Mutational analysis of a minibinder against the signal recognition particle receptor FtsY

The target was the signal recognition particle receptor FtsY from Spirochaetota.

Target sequence: MNFKDKIKALFHRSQLSEETFEELEDLLIEGDIGASIAFEVVDTLKNVCRKEGISTPEEARGKLKEILRPFIKIADFDFDDKRLNIVLILGVNGVGKTTSCAKLARWAENNGIEQPIIFAACDTFRAAAIEQLKIHGQRLGARVIAQQHGSDPGAVLWDAIDAARKNNARLVIADTAGRMHTRADLLRELEKLDRVVSQKAGDVSYQRLLVLDATTGQNAMRQAEIFNSSVKIDGVIMAKYDSASKGGMIIAVSKQFGLPTVFLGTGEKYGDLEPFDIDRYLDDFVGD

Starting minibinder sequence: MTLEELIEEAKRKNKLMEANAEAEDLSKVVKYEAQLHRQLSDFAKKYPDDEIEELIEALEEIAKSAESSFIRFLFNPAANFVKFMLKRKNE

Modelled complex:
Amino acid sequence: MNFKDKIKALFHRSQLSEETFEELEDLLIEGDIGASIAFEVVDTLKNVCRKEGISTPEEARGKLKEILRPFIKIADFDFDDKRLNIVLILGVNGVGKTTSCAKLARWAENNGIEQPIIFAACDTFRAAAIEQLKIHGQRLGARVIAQQHGSDPGAVLWDAIDAARKNNARLVIADTAGRMHTRADLLRELEKLDRVVSQKAGDVSYQRLLVLDATTGQNAMRQAEIFNSSVKIDGVIMAKYDSASKGGMIIAVSKQFGLPTVFLGTGEKYGDLEPFDIDRYLDDFVGD
Amino acid sequence: MTLEELIEEAKRKNKLMEANAEAEDLSKVVKYEAQLHRQLSDFAKKYPDDEIEELIEALEEIAKSAESSFIRFLFNPAANFVKFMLKRKNE
């Protein structure tokens, strides 16, 4: 029984008892919403139900959605229609970062960005990542800018921006390194890339998206903390999102770090990337 | 549980959470965090405002002493949760 089914079953009981609210707390914590949020949300729900005389599961479930909604920061992701768009894709190795680059390119194409779309292979110490991105580029008809193994990621990004200007491209997507030994190493690498954008690109739309793996629970929270403390993040792509479990992380990441989820990765195909829809998310979360 | 006992328990939980985060056993970190929040909730419901305010100060000091920035981020919400409970109590 997945998290959504457990939430739904809890509200199928005939009465809202103290045990109901205690079980809801436990389910929210198991769903990776975070203990602080779970306790606050359930306390608020109990008080609203008491004050408004709410005794039916349907009404309580509706209130739960209303209580959860302000914890979720909303940001719409879109491309600037007049300027070159540069998107850095951040994340640790294994979260689906390179695949998310490909999915974003397909989404951009389906939403008015004509080819050429340019990939910058900025994960220069991972030959497999460079090769994977080249394969995606070939399949999508997008151009991949890469240099030899061990090259300076800044130089790769510089070349990609140059290629975008020469080819009148509207979008550069940079697949960045996922290795982190320290916050200082992450900061140093990202400052270099930020400097390249500021020095080379001129007047551009510049966004940094963090990819998190929806299946890893508190490990994703730890990654979010490291990246958020090191650089400005404009939005999150929640990769490997499904209906099974760990749905509360979107709430936790938003509330604890102020990071809005802008896309959900929903499968293995290039088309399996959806803009985040808070109403649909909340309906799914409470088992509607 | 008295204020002093709860503060000592929070310090113990902080150390356990740091040790388990270093060992990459994040399920135990979540478990200890949840146990602590239940104790904080029970205390805030039963005790006078001045003791709750003292608890908030203690939790903020524990958070500042945490060696891991990740554990520090987990403890800062604990203090904020107690502040939320105090505000709710006085509505």

All structures and binding effects described here are model predictions, and experiments might show otherwise.

(1) A23S was predicted to improve binding relative to the starting design. Ala23, in a binder loop, had no lasting contact with FtsY, whereas Ser23 formed a backbone hydrogen bond to the target's Arg222. Binder Glu24 gained another to target Asn219, so serine may have favored a loop shape that presented the main chain to FtsY. This variant became the parent.

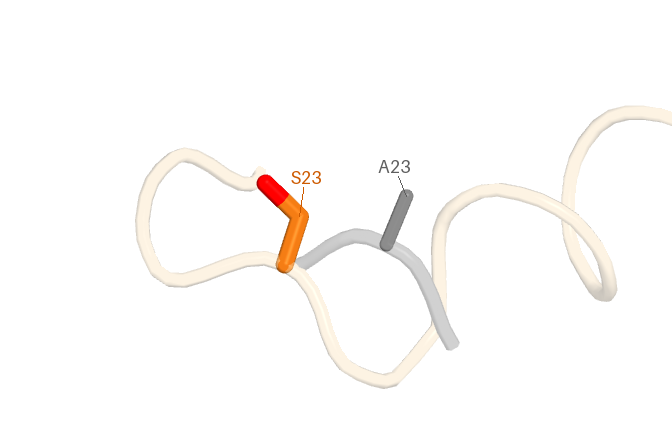
The A23S site, with no target residue near enough to draw; close-ups show the old side chain in gray, the new one in orange and target residues in blue. In every panel, a dashed line is a polar contact in that particular model; the description keeps to bonds found in a majority of the models.

(2) Together, K45E and F81Y were computed to be favorable. In helix 2, Lys45 had lain near the target's Lys46, and Glu45 exchanged this like-charge pairing for one with target Asp43. In helix 4, Tyr81 rested against target Phe39 and Glu40, as phenylalanine had. Binder Arg38 lost a salt bridge to target Asp26. These contacts offered no clear reason for the gain, and both mutations were carried forward.

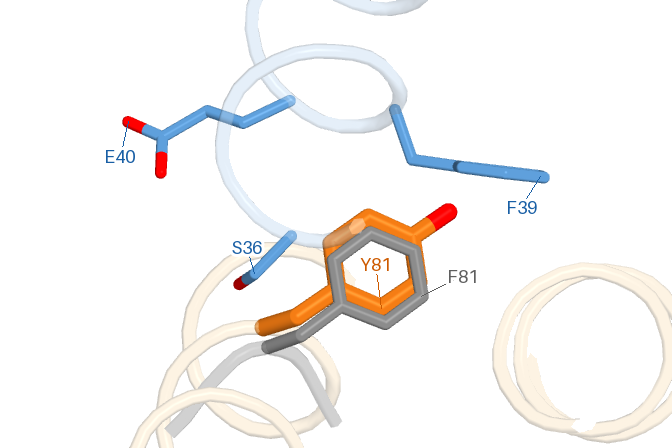
F81Y with target Ser36, Phe39 and Glu40.

(3) E22D left predicted binding essentially unchanged. Either acidic side chain at this loop position only grazed the target's Arg222, which may explain why shortening it mattered little. Binder His37 gained a hydrogen bond to target Ser36, and binder Phe70 reached target Glu225, without net benefit. The parent was retained.

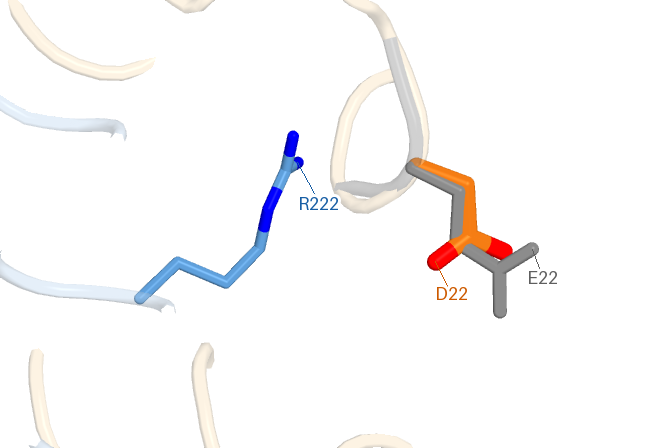
E22D beside target Arg222.

(4) The variant carrying L26H and F84L was expected to be a much weaker binder. Leu26 in the loop had lain against target Gln218, Asn219 and Arg222, but the more polar histidine kept only Gln218. In helix 4, Leu84 retained target Glu40 but lost the contact Phe84 had made with Asp43. The backbone hydrogen bonds of binder Ser23 and Glu24 also disappeared. New salt bridges, from binder Glu22 to target Arg222 and binder Arg38 to target Asp26, evidently did not compensate, and the pair was discarded.

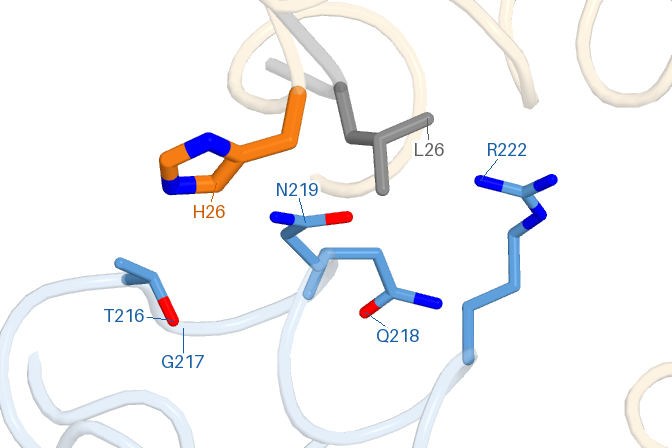
L26H among target Thr216, Gly217, Gln218, Asn219 and Arg222.

(5) Y81W was predicted to impair binding severely and was not kept. Tryptophan still contacted target Phe39 and Glu40, but binder Ser41 lost touch with Phe39, and binder Ser23 lost its hydrogen bond to target Arg222. The bulkier ring may have shifted the binder enough to disturb both helix 2 and the loop.

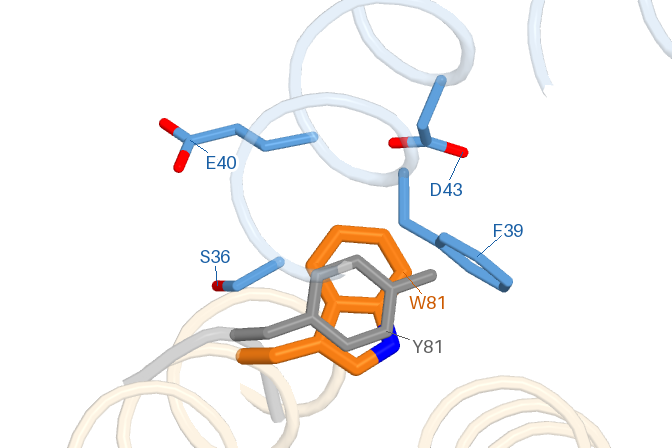
Y81W with target Ser36, Phe39, Glu40 and Asp43.

(6) With E33W and R38L, both in helix 2, the design ranked far worse. In the parent, Glu33 had contacted target Ala35, while Arg38 had formed a salt bridge with target Glu25 and leaned on Phe39. The variant could not be placed reliably on FtsY and was dropped. Leucine cannot pair with a carboxylate, and tryptophan may have been too large beside Ala35, but these effects could not be separated.

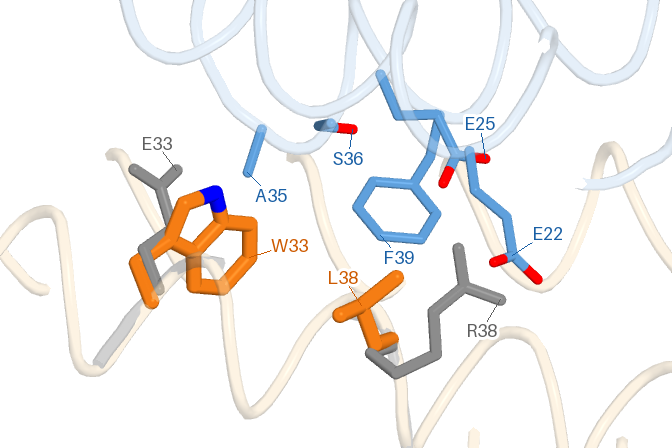
R38L and E33W, overlaid on the parent's pose, with target Glu22, Glu25, Ala35, Ser36 and Phe39.

(7) Combining R38M with F73A was computed to be highly unfavorable. Methionine removed the charge that had paired with target Glu25. Alanine removed a helix 4 ring that had nestled among target Met221, Glu225, Gln256 and Phe257. Either loss could have accounted for the absence of a dependable binding pose, and the parent remained in place.

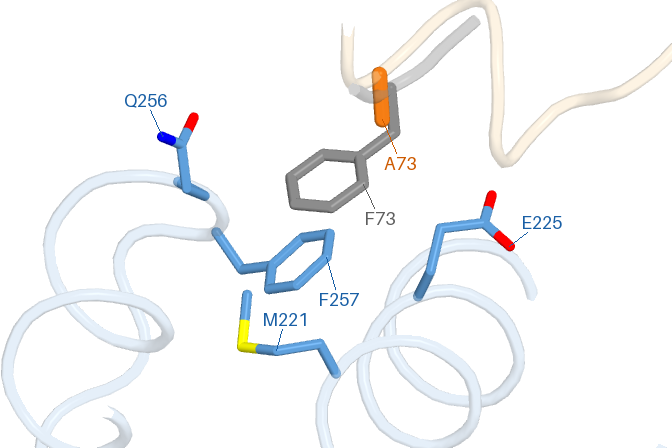
F73A, overlaid on the parent's pose, with target Met221, Glu225, Gln256 and Phe257.

(8) S41A was predicted to weaken binding and was rejected. Both serine and alanine at this helix 2 position touched target Phe39, and binder Glu45 no longer lay close to the like-charged target Asp43. The contacts therefore did not explain the apparent preference for serine.

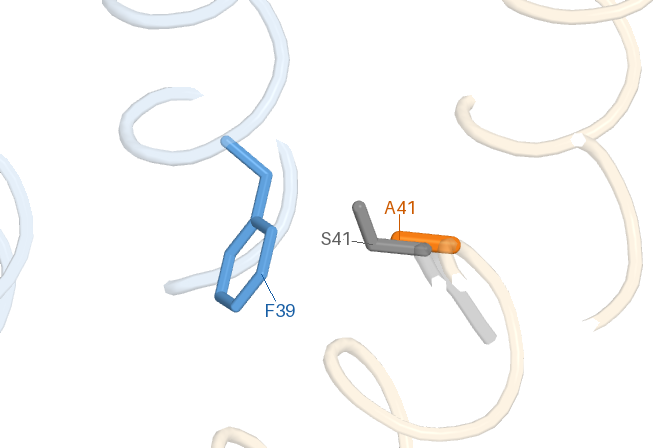
S41A beside target Phe39.

(9) E24K ranked far worse than the parent and was also set aside. Glu24 had tied the loop to target Asn219 through a backbone hydrogen bond, whereas Lys24 made no persistent contact. A positive charge near target Arg222 may have displaced this stretch of main chain.

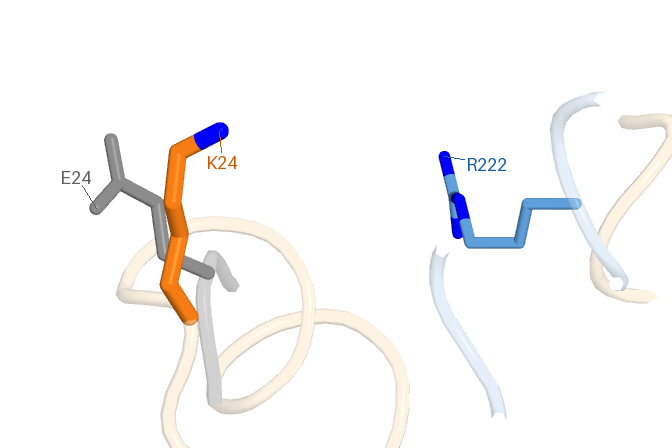
E24K near target Arg222.

(10) P77L was predicted to strengthen binding greatly. Leucine preserved the backbone hydrogen bond from this helix 4 position to target Ser36 and added packing against target Gln256, although binder Arg88 lost contact with target Asn47. The longer nonpolar side chain probably filled space that proline could not reach, and removing proline may also have regularized the helix. This variant became the parent.

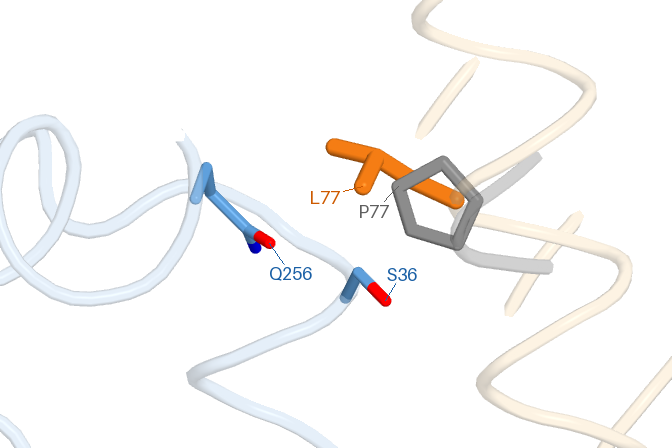
P77L with target Ser36 and Gln256.

(11) L26V with F70A gave a design expected to be a far weaker binder. Val26 kept target Gln218 but lost Asn219 and Arg222. In helix 4, Phe70 had covered target Met221 and Arg222, whereas alanine merely brushed Arg222. The backbone hydrogen bonds from binder Ala21 and Ser23 to Arg222, and from binder Glu24 to Asn219, all vanished. Reduced nonpolar bulk around Arg222 apparently left the loop unsupported, and neither mutation was adopted.

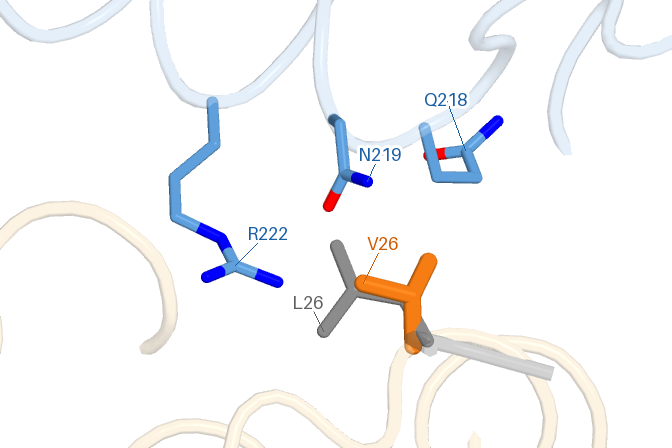
L26V with target Gln218, Asn219 and Arg222.

(12) Y81F, which restored the original residue, was computed to be about neutral. Phenylalanine kept target Phe39 but lost Glu40, while binder Arg88 gained packing on target Asp43 and lost its hydrogen bond to Thr44. The hydroxyl thus seemed dispensable in this background, suggesting without proving that K45E had contributed to the gain in variant 2. The parent kept Tyr81.

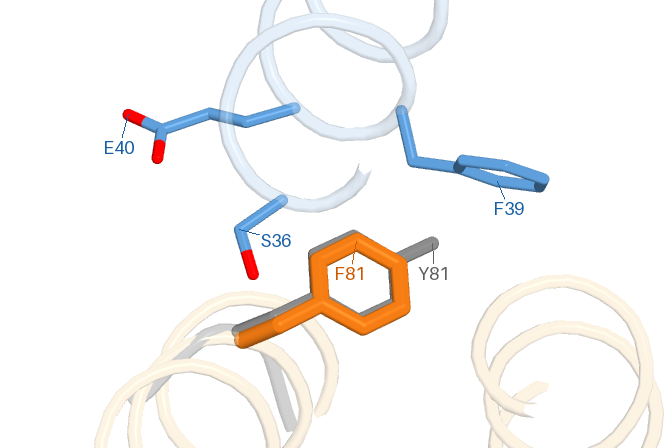
Y81F with target Ser36, Phe39 and Glu40.

(13) H37N was predicted to impair binding sharply. His37 in helix 2 had lain across target Ala35, Ser36 and Phe39. Asparagine still touched Ala35 and Phe39, and exchanged packing on Ser36 for a hydrogen bond. The flat imidazole ring probably fitted this surface better than a small amide, even a hydrogen-bonded one. Histidine was retained.

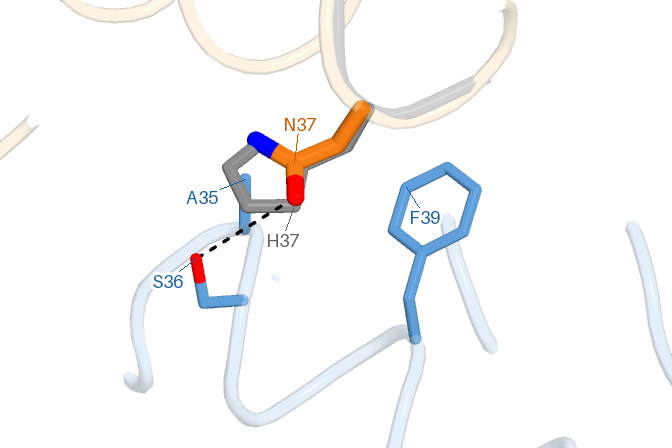
H37N with target Ala35, Ser36 and Phe39.

(14) The pair H37Q and F84V ranked far worse and was discarded. The mutations removed the ring lying on target Ala35, Ser36 and Phe39 and the ring lying on target Glu40 and Asp43, and no trustworthy pose emerged. This agreed with a preference for histidine at binder position 37, although valine, which is small and poorly suited to helices, could also have been responsible.

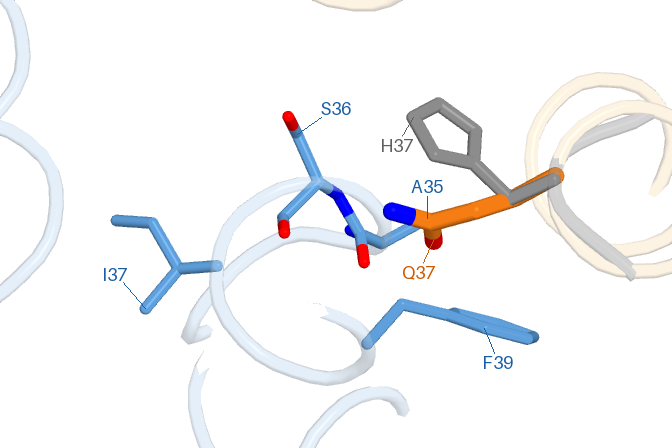
H37Q, overlaid on the parent's pose, with target Ala35, Ser36, Ile37 and Phe39.

(15) L26V alone was computed to be unfavorable and was not carried forward. The shorter side chain kept target Gln218 and Asn219 but no longer reached Arg222. The penalty was smaller than in variant 11 and the loop's hydrogen bonds survived, implying that F70A had added to the damage there.

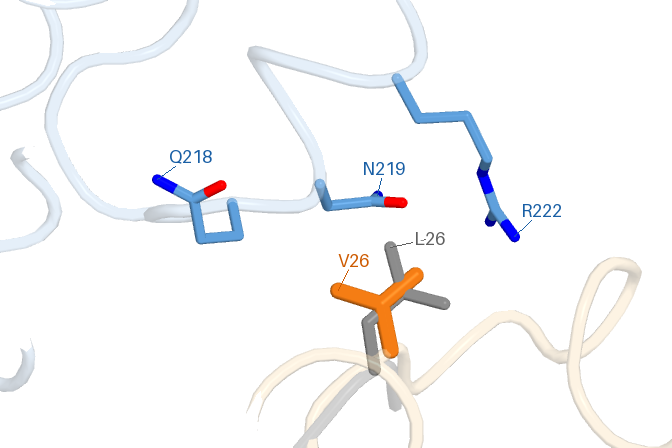
L26V as a single mutation, with target Gln218, Asn219 and Arg222.

(16) F73K with Y81I was predicted to weaken binding drastically, and the parent was retained. Lysine put a flexible, charged chain where a ring had met target Met221, Glu225, Gln256 and Phe257, while isoleucine removed the ring lying on target Phe39 and Glu40. The binding pose became uncertain, plausibly through lost aromatic packing, though neither mutation could be singled out.

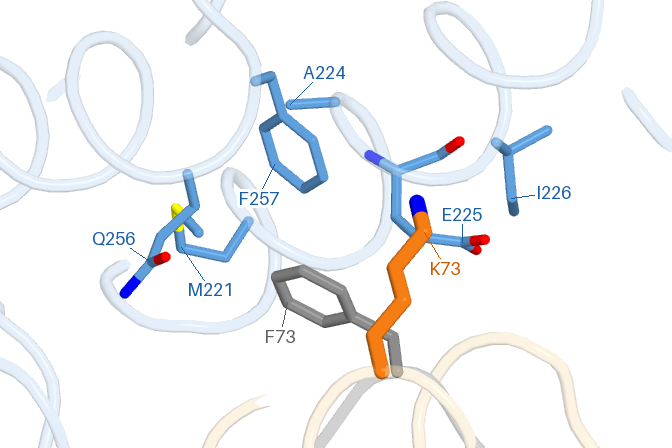
F73K, overlaid on the parent's pose, with target Met221, Ala224, Glu225, Ile226, Gln256 and Phe257.

The best design was variant 10, carrying A23S, K45E, P77L and F81Y. It ranked far better than the starting design, and its interface was modelled with confidence.

Final sequence: MTLEELIEEAKRKNKLMEANAESEDLSKVVKYEAQLHRQLSDFAEKYPDDEIEELIEALEEIAKSAESSFIRFLFNLAANYVKFMLKRKNE

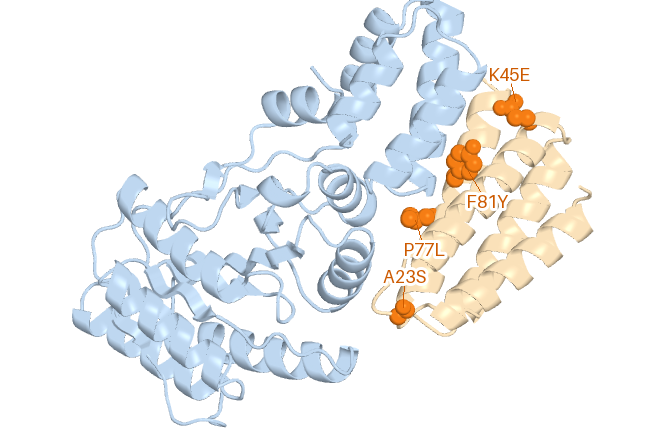
The final complex, with the target in pale blue, the binder in pale orange and side chains that differ from the start as orange spheres.

Overall, the predictions favored a binder that covered two regions of FtsY. Around target Gln218, Asn219 and Arg222, they favored a loop bonded through its backbone, with serine at binder position 23, glutamate over lysine at 24 and leucine over valine at 26, supported by Phe70 from helix 4. Around target Ala35, Ser36 and Phe39, they favored histidine at binder position 37, serine at 41 and tyrosine or phenylalanine at 81. Leucine at binder position 77, touching target Ser36 and Gln256, gave the largest computed gain.

The predictions also supported keeping binder Phe73 against target Met221 and Phe257, binder Phe84 against target Glu40 and Asp43, and binder Arg38 paired with target Glu25, although these were changed only in double mutants. They disfavored shrinking well-packed side chains, enlarging binder position 81 to tryptophan and placing a positive charge at 24. New hydrogen bonds or salt bridges did not offset lost packing in these models.